# Substitutions in an antibody Fv directed at kinesin light chain

The target is kinesin light chain from Rotaria, possibly a single domain (residues unprefixed): MGDYSKALEFYEKSLKIKENALPSNHPSLANSYNNIGAVYNYMGDYSKALEFYEKSHKIYEKALPPNHPHLATSYNNIGQVYNNMGDYSKALEFYEKALSIWQKSLPPSHPHIQSVRNAIDNVRKKM

The starting Fv (heavy chain H:, light chain L:, each numbered sequentially) is: VH: EVKLVESGGGLGQPGGSLRLSCATSGFTFGVIVDNWARQPPGKALEWLGFIMSVGDLETTEYSASVKGRFTISRDNSQGILYLQMNTLRAEDSATYYCAREYQVRMEYWGQGTSVTVSS VL: DVLMTQTPLSLPVSLGDQASISCRFSQSLLRKKGKTRLEWYLQKSGQSPKLLIYKVSNRASGVPDRFSGSGSGTDFTLKISRVEAEDLGVYYCFQGSHNPKTFGGGTKLEIK

Predicted starting complex, target first:
Amino acid sequence: MGDYSKALEFYEKSLKIKENALPSNHPSLANSYNNIGAVYNYMGDYSKALEFYEKSHKIYEKALPPNHPHLATSYNNIGQVYNNMGDYSKALEFYEKALSIWQKSLPPSHPHIQSVRNAIDNVRKKM
Amino acid sequence: EVKLVESGGGLGQPGGSLRLSCATSGFTFGVIVDNWARQPPGKALEWLGFIMSVGDLETTEYSASVKGRFTISRDNSQGILYLQMNTLRAEDSATYYCAREYQVRMEYWGQGTSVTVSS
Amino acid sequence: DVLMTQTPLSLPVSLGDQASISCRFSQSLLRKKGKTRLEWYLQKSGQSPKLLIYKVSNRASGVPDRFSGSGSGTDFTLKISRVEAEDLGVYYCFQGSHNPKTFGGGTKLEIK
Repeated sequence: MGDYSKALEFYEKSLKIKENALPSNHPSLANSYNNIGAVYNYMGDYSKALEFYEKSHKIYEKALPPNHPHLATSYNNIGQVYNNMGDYSKALEFYEKALSIWQKSLPPSHPHIQSVRNAIDNVRKKM
Repeated sequence: EVKLVESGGGLGQPGGSLRLSCATSGFTFGVIVDNWARQPPGKALEWLGFIMSVGDLETTEYSASVKGRFTISRDNSQGILYLQMNTLRAEDSATYYCAREYQVRMEYWGQGTSVTVSS
Repeated sequence: DVLMTQTPLSLPVSLGDQASISCRFSQSLLRKKGKTRLEWYLQKSGQSPKLLIYKVSNRASGVPDRFSGSGSGTDFTLKISRVEAEDLGVYYCFQGSHNPKTFGGGTKLEIK
């Protein structure tokens, strides 16, 4: 998959520094896991993408209220991985969780709401 | 929908500088990868480099022909991609294109902007 | 660096002909992880490039099925089963598997 391995190597070195310096439940660590998950998803390594996204989600679940927008972002990211894997039932489940939270926390015209609605529509066409 | 529009081309002098802009529109989640390429008059396309952005993190890579002379950057708040061209040479005369990747391919291209470096 | 040769440089055809364009490399584009990044682009006169084929053989959205890509390792081919007037222009192969990323020299598809 392309030559983005240099970028990943750089991001994983940064992660190791943060893991050594921060508590295991620190939000900055969750952000790093999310970013690495996004790169793995982009490169098509979906098992690694889920691994890192789930680590990120676990931290946010413990640290944030149930309707916090970062939880919606986390659900949406996991949904994208399942969509790319062709597991449309799981993709839809996670996208709908993201939409539910964003509808409560963001204006109706927000790009996140429009983006996830389009994602839901596209998944439904594939089912 | 992703749209890209280059600007900032024109005349340059050897040893001088120019900065090209690529206005980008359309919302994207997660990883953004943008490329610069150029095409001298009557010649083949040449890849110049990319910038990959994810969250606060950015990485760049460059072709050997421009490494050390050109710099790719992005202003994420304005959605503008830049190519800073320093130490210009006559062989830098070309049409310059920006291109945005979709799933690891250059799906979206701008219309190009022309740069001429006088000898 | 990976040497890249695209042939032919000029490909004169009649409408309705089959056309074949080759892209060859001094080193394999096979990667341990991920897919070979080999793409084909069409550039019509006065226009920016347009993606036709990605990951060797996948057609981009809206690209007619008369276009097909094939190959592996060091040898790759773009075929057009029946050339139409809208297909005329310059074709470029592109590899992103090795650093630096490179375009081929181009193939001008033109009327005899």

Every structure and outcome here reflects a computed view of the interface, not a laboratory measurement.

## 1. H:Met52 and L:Arg37

This mutant changes H:methionine 52 to lysine and L:arginine 37 to valine. The methionine rests against the target's Tyr4 and Tyr42, and the arginine hydrogen-bonds to Tyr4. For target binding, the pair is predicted to be strongly detrimental. No reliable pose emerges; burying a charge or losing the hydrogen bond could each be responsible.

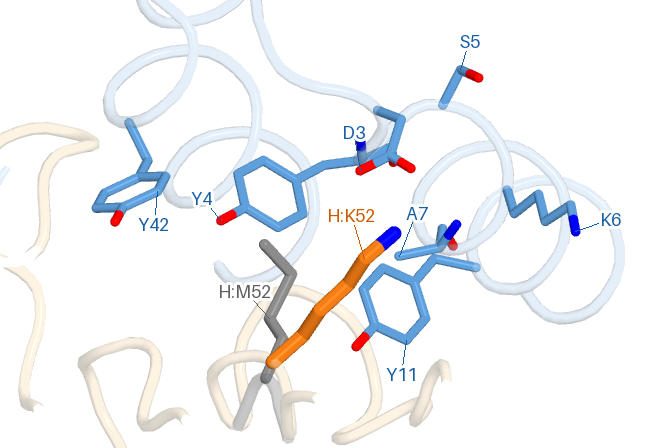
H:methionine 52 to lysine, overlaid on the baseline pose near Tyr4 and Tyr42, with the old side chain gray, the new orange and target residues blue. Here and below, any dashes link polar atoms that lie close in one sampled model; some don't hold up in repeat predictions, and the text doesn't count them.

## 2. H:Phe27 and H:Phe29

In CDR-H1, H:phenylalanine 27 to asparagine and H:phenylalanine 29 to glutamine replace rings touching Pro111 and His112, respectively. In the modelled complex, the change is roughly affinity-neutral and is not retained. Neither amide holds a steady contact, suggesting that the rings contribute little in this pose.

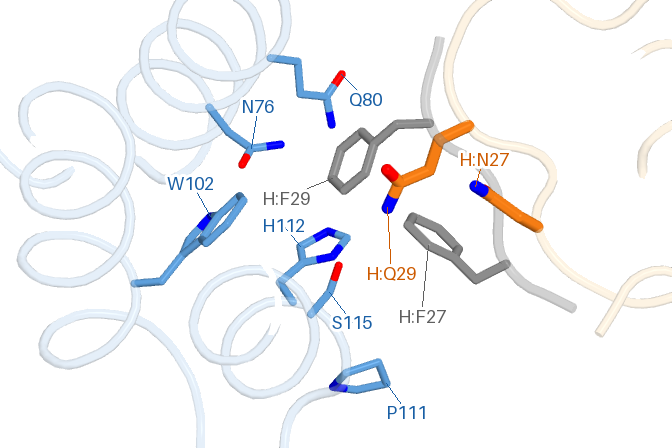
H:phenylalanine 27 to asparagine and H:phenylalanine 29 to glutamine, with Pro111 and His112.

## 3. H:Leu57

H:leucine 57 to phenylalanine alters a CDR-H2 residue lying against Tyr11. Predicted affinity improves, and this mutant becomes the baseline. The ring meets Lys6, Ala7, Phe10 and Tyr11, probably covering this helical surface more fully, while its backbone hydrogen-bonds to Tyr11.

The pose also shifts. H:Phe27 gains a backbone hydrogen bond to Ser115, and H:Phe29 reaches Thr73 and Asn76, whereas H:Val33 and H:Phe50 leave Tyr4 and H:Met52 leaves Tyr42.

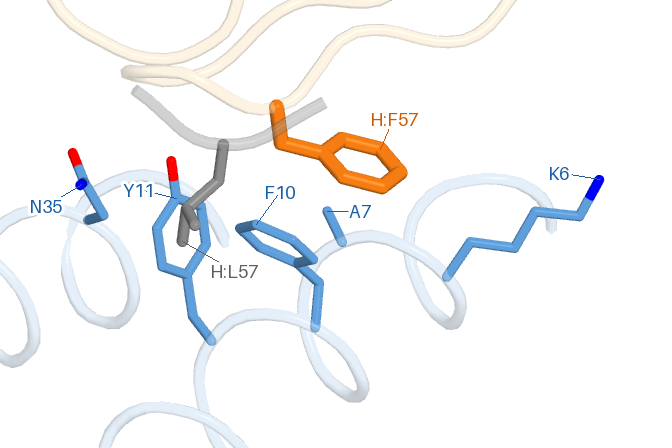
H:leucine 57 to phenylalanine, with Lys6, Ala7, Phe10 and Tyr11.

## 4. H:Val33 and H:Tyr102

H:valine 33 to isoleucine accompanies H:tyrosine 102 to leucine. The valine touches Tyr42, while the CDR-H3 tyrosine lies against Asn84 and hydrogen-bonds to it. Carrying both, the binder is greatly impaired in predicted binding relative to the baseline. H:Ile33 still meets Tyr42, to which H:Val104 gains a backbone hydrogen bond, but H:Leu102 lacks a stable partner and H:Gln103 loses its packing against Tyr46. These CDR-H3 losses may be the cause, although neither substitution is isolated.

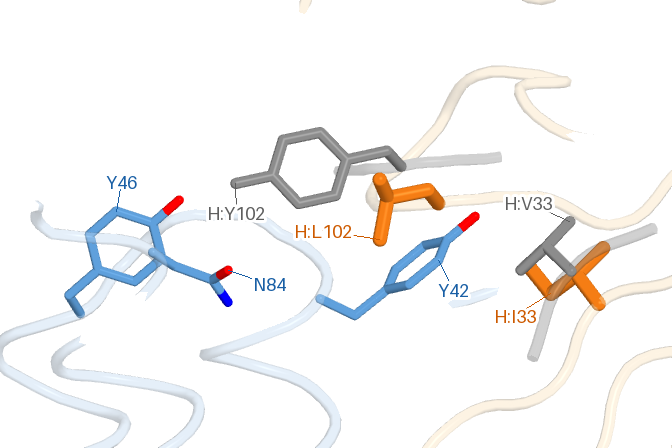
H:valine 33 to isoleucine and H:tyrosine 102 to leucine, with Tyr42, Tyr46 and Asn84.

## 5. H:Glu101 and L:Asn99

H:glutamate 101 to tryptophan is paired with L:asparagine 99 to tyrosine. The glutamate hydrogen-bonds to Tyr42; the asparagine has no persistent contact. With both in place, the target is predicted to be engaged far worse than by the baseline. The complex cannot be placed confidently, perhaps because a polar bond is lost or the rings do not fit.

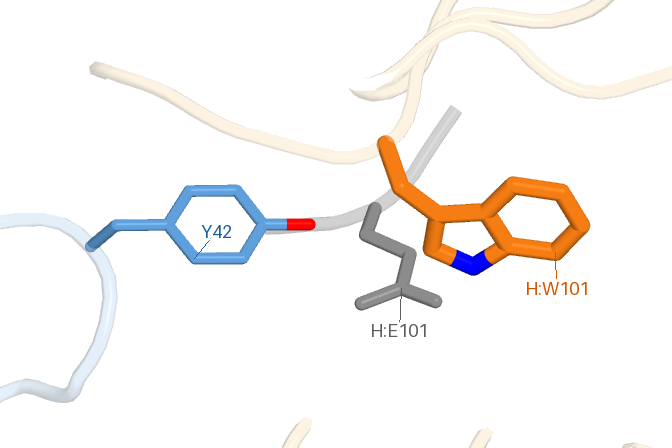
H:glutamate 101 to tryptophan, with Tyr42.

## 6. L:Asn99 and L:Lys101

CDR-L3 receives L:asparagine 99 to leucine and L:lysine 101 to histidine. Only the lysine has a steady contact, a salt bridge with Asp3. As far as binding goes, the pair is computed to be detrimental. Both new residues merely graze Met1, and the packing of H:Gln103 against Tyr46 disappears. That loss and the missing salt bridge may both contribute.

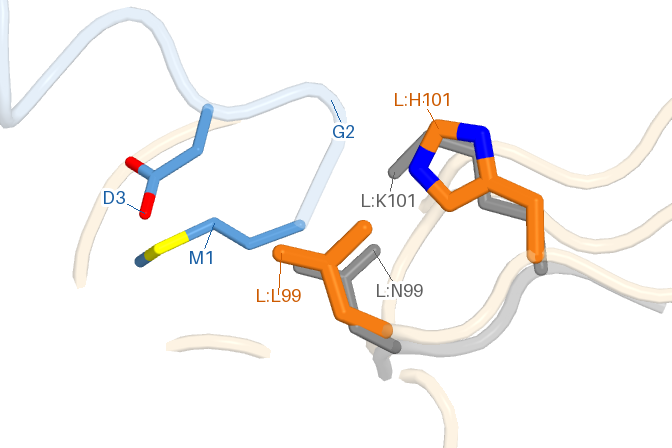
L:asparagine 99 to leucine and L:lysine 101 to histidine, with Met1 and Asp3.

## 7. H:Gly55

H:glycine 55 to phenylalanine adds a ring where CDR-H2 just brushes Tyr11 and Asn35. The modelled change is strongly affinity-reducing. No dependable pose is found, suggesting that the loop lacks room or needs glycine's backbone freedom.

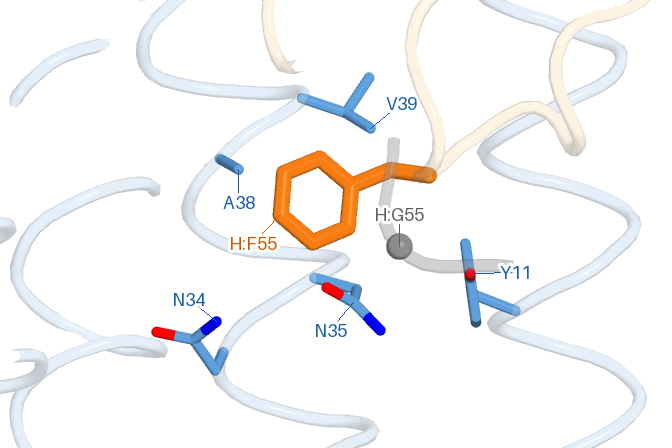
H:glycine 55 to phenylalanine, overlaid on the baseline pose near Tyr11 and Asn35.

## 8. H:Val54

H:valine 54 to glutamate replaces a residue that sits against Tyr11, Asn35 and Val39 and bonds to Tyr11 through its backbone. Predicted affinity is severely compromised. The pose becomes uncertain, plausibly because a carboxylate is costly to bury in this largely nonpolar site.

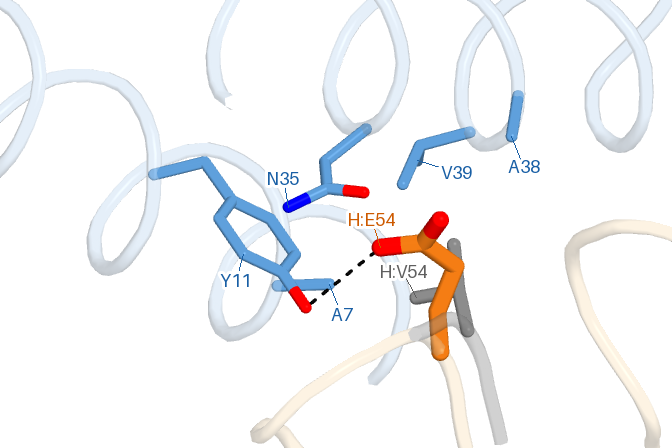
H:valine 54 to glutamate, with Tyr11, Asn35 and Val39.

## 9. H:Val104

H:valine 104 to threonine exchanges a methyl for a hydroxyl in a CDR-H3 residue touching Tyr4 and Tyr42. Relative to the baseline, this mutant is impaired in predicted binding. Threonine keeps both contacts and hydrogen-bonds to Tyr4 and the Tyr42 backbone, but the H:Phe27–Ser115 bond and H:Gln103–Tyr46 packing are lost. The new bonds apparently do not repay these losses and the cost of desolvating a hydroxyl.

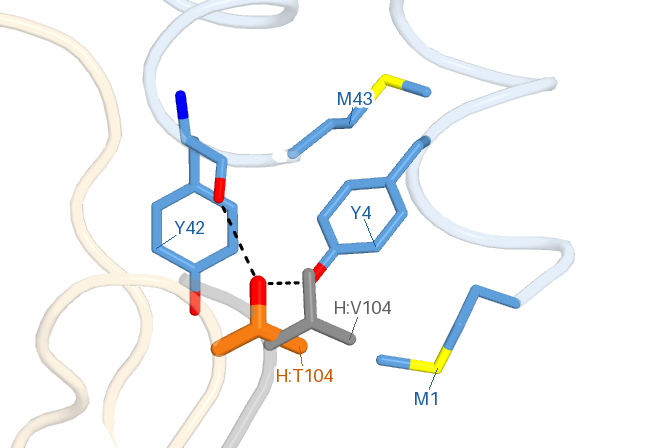
H:valine 104 to threonine, with Tyr4 and Tyr42.

## 10. H:Gly55 and H:Tyr102

H:glycine 55 to glutamine, at the edge of Tyr11 and Asn35, joins H:tyrosine 102 to phenylalanine, at the hydrogen-bonded contact with Asn84. With these in place, the target is expected to be bound far less well than by the baseline. No trustworthy pose results. Glycine replacement may suffice, as in mutant 7, so the hydroxyl's importance remains unresolved.

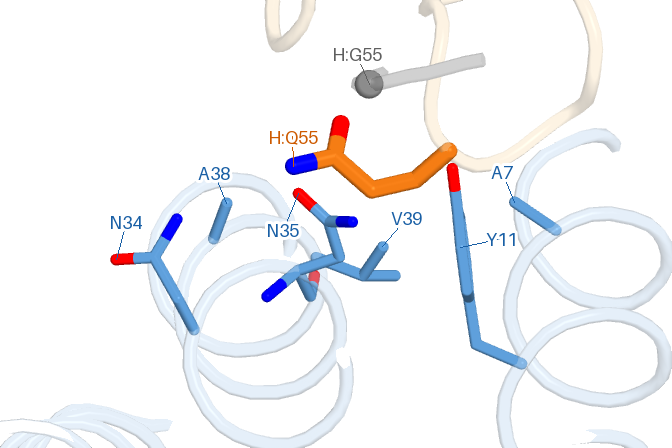
H:glycine 55 to glutamine, overlaid on the baseline pose near Tyr11 and Asn35.

## 11. H:Phe29

H:phenylalanine 29 to tyrosine extends a ring now nestled among Thr73, Asn76, Trp102 and His112. For binding, the substitution is predicted to be highly detrimental. The tyrosine lies against Gln80 instead, and H:Phe27 loses its Ser115 bond. The site probably cannot accommodate the hydroxyl.

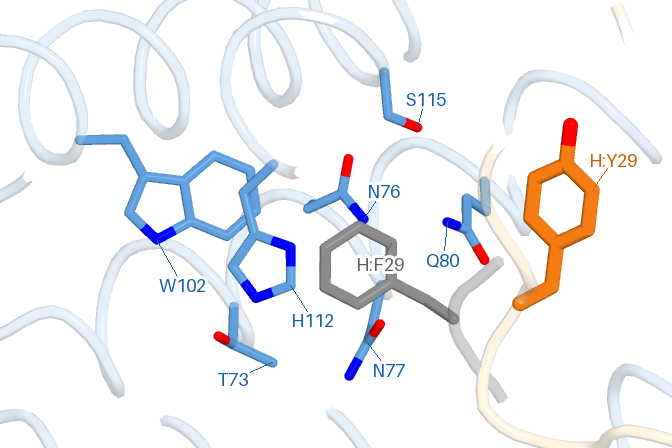
H:phenylalanine 29 to tyrosine, with Thr73, Asn76, Gln80, Trp102 and His112.

## 12. H:Phe29 and L:Asn99

H:phenylalanine 29 to valine removes the same ring, while L:asparagine 99 to serine alters a residue without a stable partner. In the computed complex, the combination sharply reduces affinity. H:Val29 only skims Asn76, Asn77 and Gln80, and L:Ser99 stays unengaged. H:Phe27 gains packing against Ser115, while H:Gln103 loses it against Tyr46. Valine seems too small for the site, although an effect of the serine cannot be excluded.

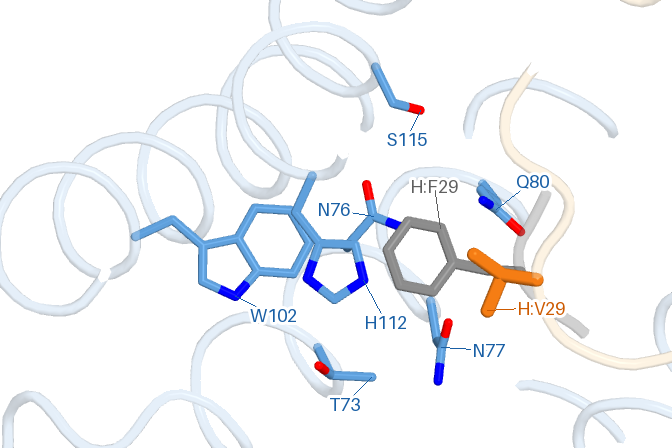
H:phenylalanine 29 to valine, with Asn76, Asn77, Gln80 and Trp102.

## 13. H:Phe27

H:phenylalanine 27 to glutamine replaces a residue touching His112 and bonded through its backbone to Ser115. Predicted affinity is compromised. Glutamine maintains neither contact. The contrast with mutant 2 suggests that the CDR-H1 rings matter chiefly after the pose shift.

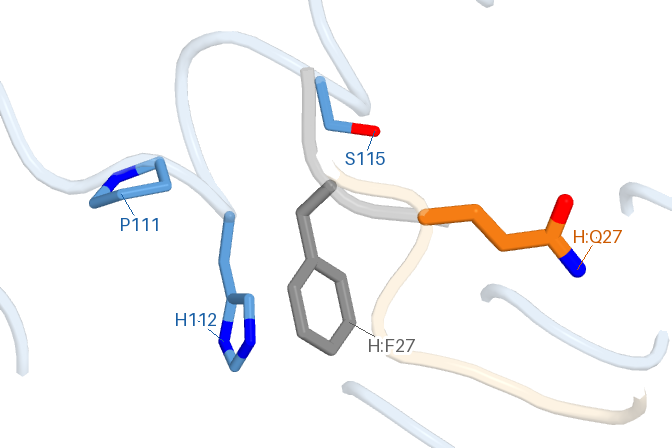
H:phenylalanine 27 to glutamine, with Pro111, His112 and Ser115.

## 14. H:Val54 and L:Lys35

H:valine 54 to leucine is combined with L:lysine 35 to arginine. The valine contacts Tyr11, Asn35 and Val39; the CDR-L1 lysine has no lasting contact. Carrying both, the binder is improved in predicted binding and becomes the baseline. H:Leu54 keeps Tyr11, including the backbone bond, and Asn35, but trades Val39 for Ala38. L:Arg35 settles against Tyr4. Either a better nonpolar fit or the added contact could explain the gain.

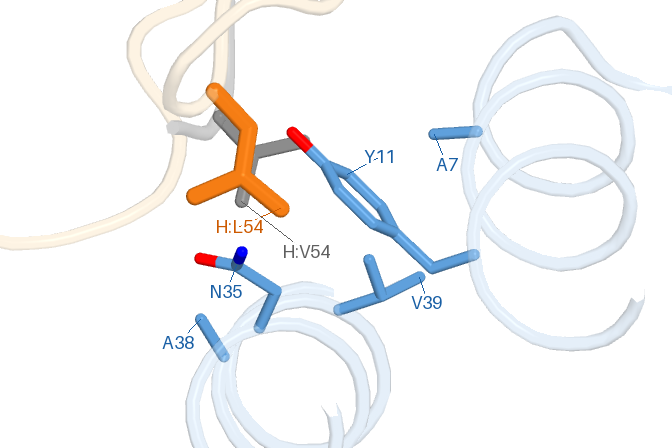
H:valine 54 to leucine, with Tyr11, Asn35, Ala38 and Val39.

## 15. H:Phe50 and L:Lys33

H:phenylalanine 50 to aspartate comes with L:lysine 33 to aspartate. The ring lies against Asp3, while the lysine has no regular partner. With both in place, the target is predicted to be engaged better than by the baseline, and both are retained. L:Asp33 hydrogen-bonds to Tyr4, and L:Arg35 gains Met43. However, H:Asp50 puts a like charge near Asp3, which loses its salt bridge with L:Lys101. The CDR-L1 gains may outweigh these costs; the contacts show no benefit from H:Asp50.

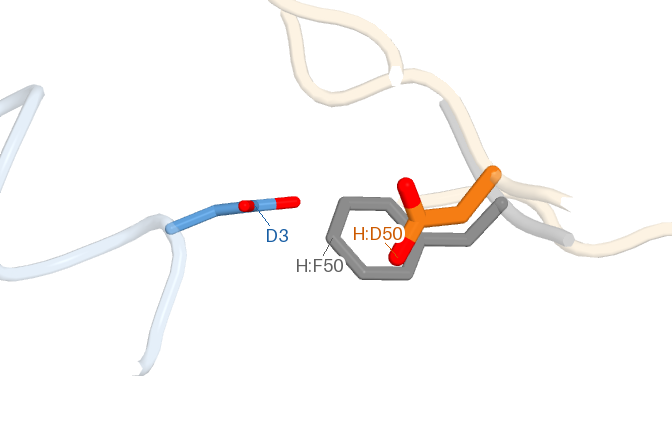
H:phenylalanine 50 to aspartate, with Asp3.

## What the target favors

The best design combines mutants 3, 14 and 15: VH: EVKLVESGGGLGQPGGSLRLSCATSGFTFGVIVDNWARQPPGKALEWLGDIMSLGDFETTEYSASVKGRFTISRDNSQGILYLQMNTLRAEDSATYYCAREYQVRMEYWGQGTSVTVSS VL: DVLMTQTPLSLPVSLGDQASISCRFSQSLLRKDGRTRLEWYLQKSGQSPKLLIYKVSNRASGVPDRFSGSGSGTDFTLKISRVEAEDLGVYYCFQGSHNPKTFGGGTKLEIK

Its interface is confidently modelled, and its predicted binding is far better than that of the starting Fv.

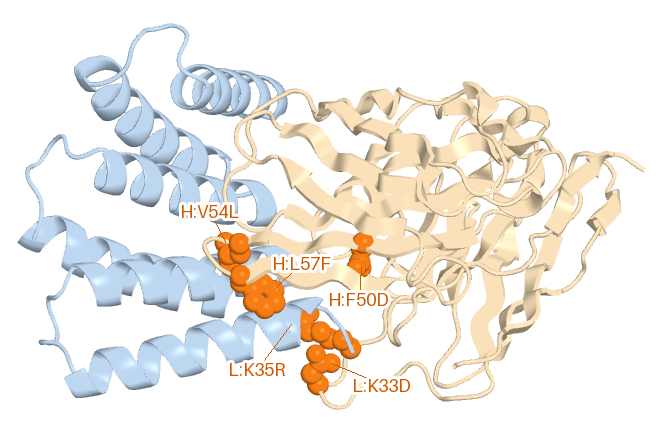
The final complex, with the target pale blue, the binder pale orange and side chains differing from the start as orange spheres.

The predictions favor aromatic and aliphatic packing around the target's Tyr11, with phenylalanine at H:57, a nonpolar residue such as leucine at H:54, and glycine at H:55. In the resulting pose, they also favor phenylalanine at H:27 and H:29, beside His112. Tyr4 and Tyr42 take nonpolar contacts from H:Met52 and H:Val104, bordered by hydrogen bonds from H:Glu101, L:Arg31 and L:Asp33 and packing from L:Arg35. H:Tyr102 and H:Gln103 extend the interface to Asn84 and Tyr46, although in these last two groups only H:Val104 is tested alone.

The predictions argue against an acid at H:54, larger residues at H:55, an added hydroxyl at H:29 or H:104, and removal of the CDR-H1 rings once they are seated. Extra hydrogen bonds alone do not ensure better predicted binding.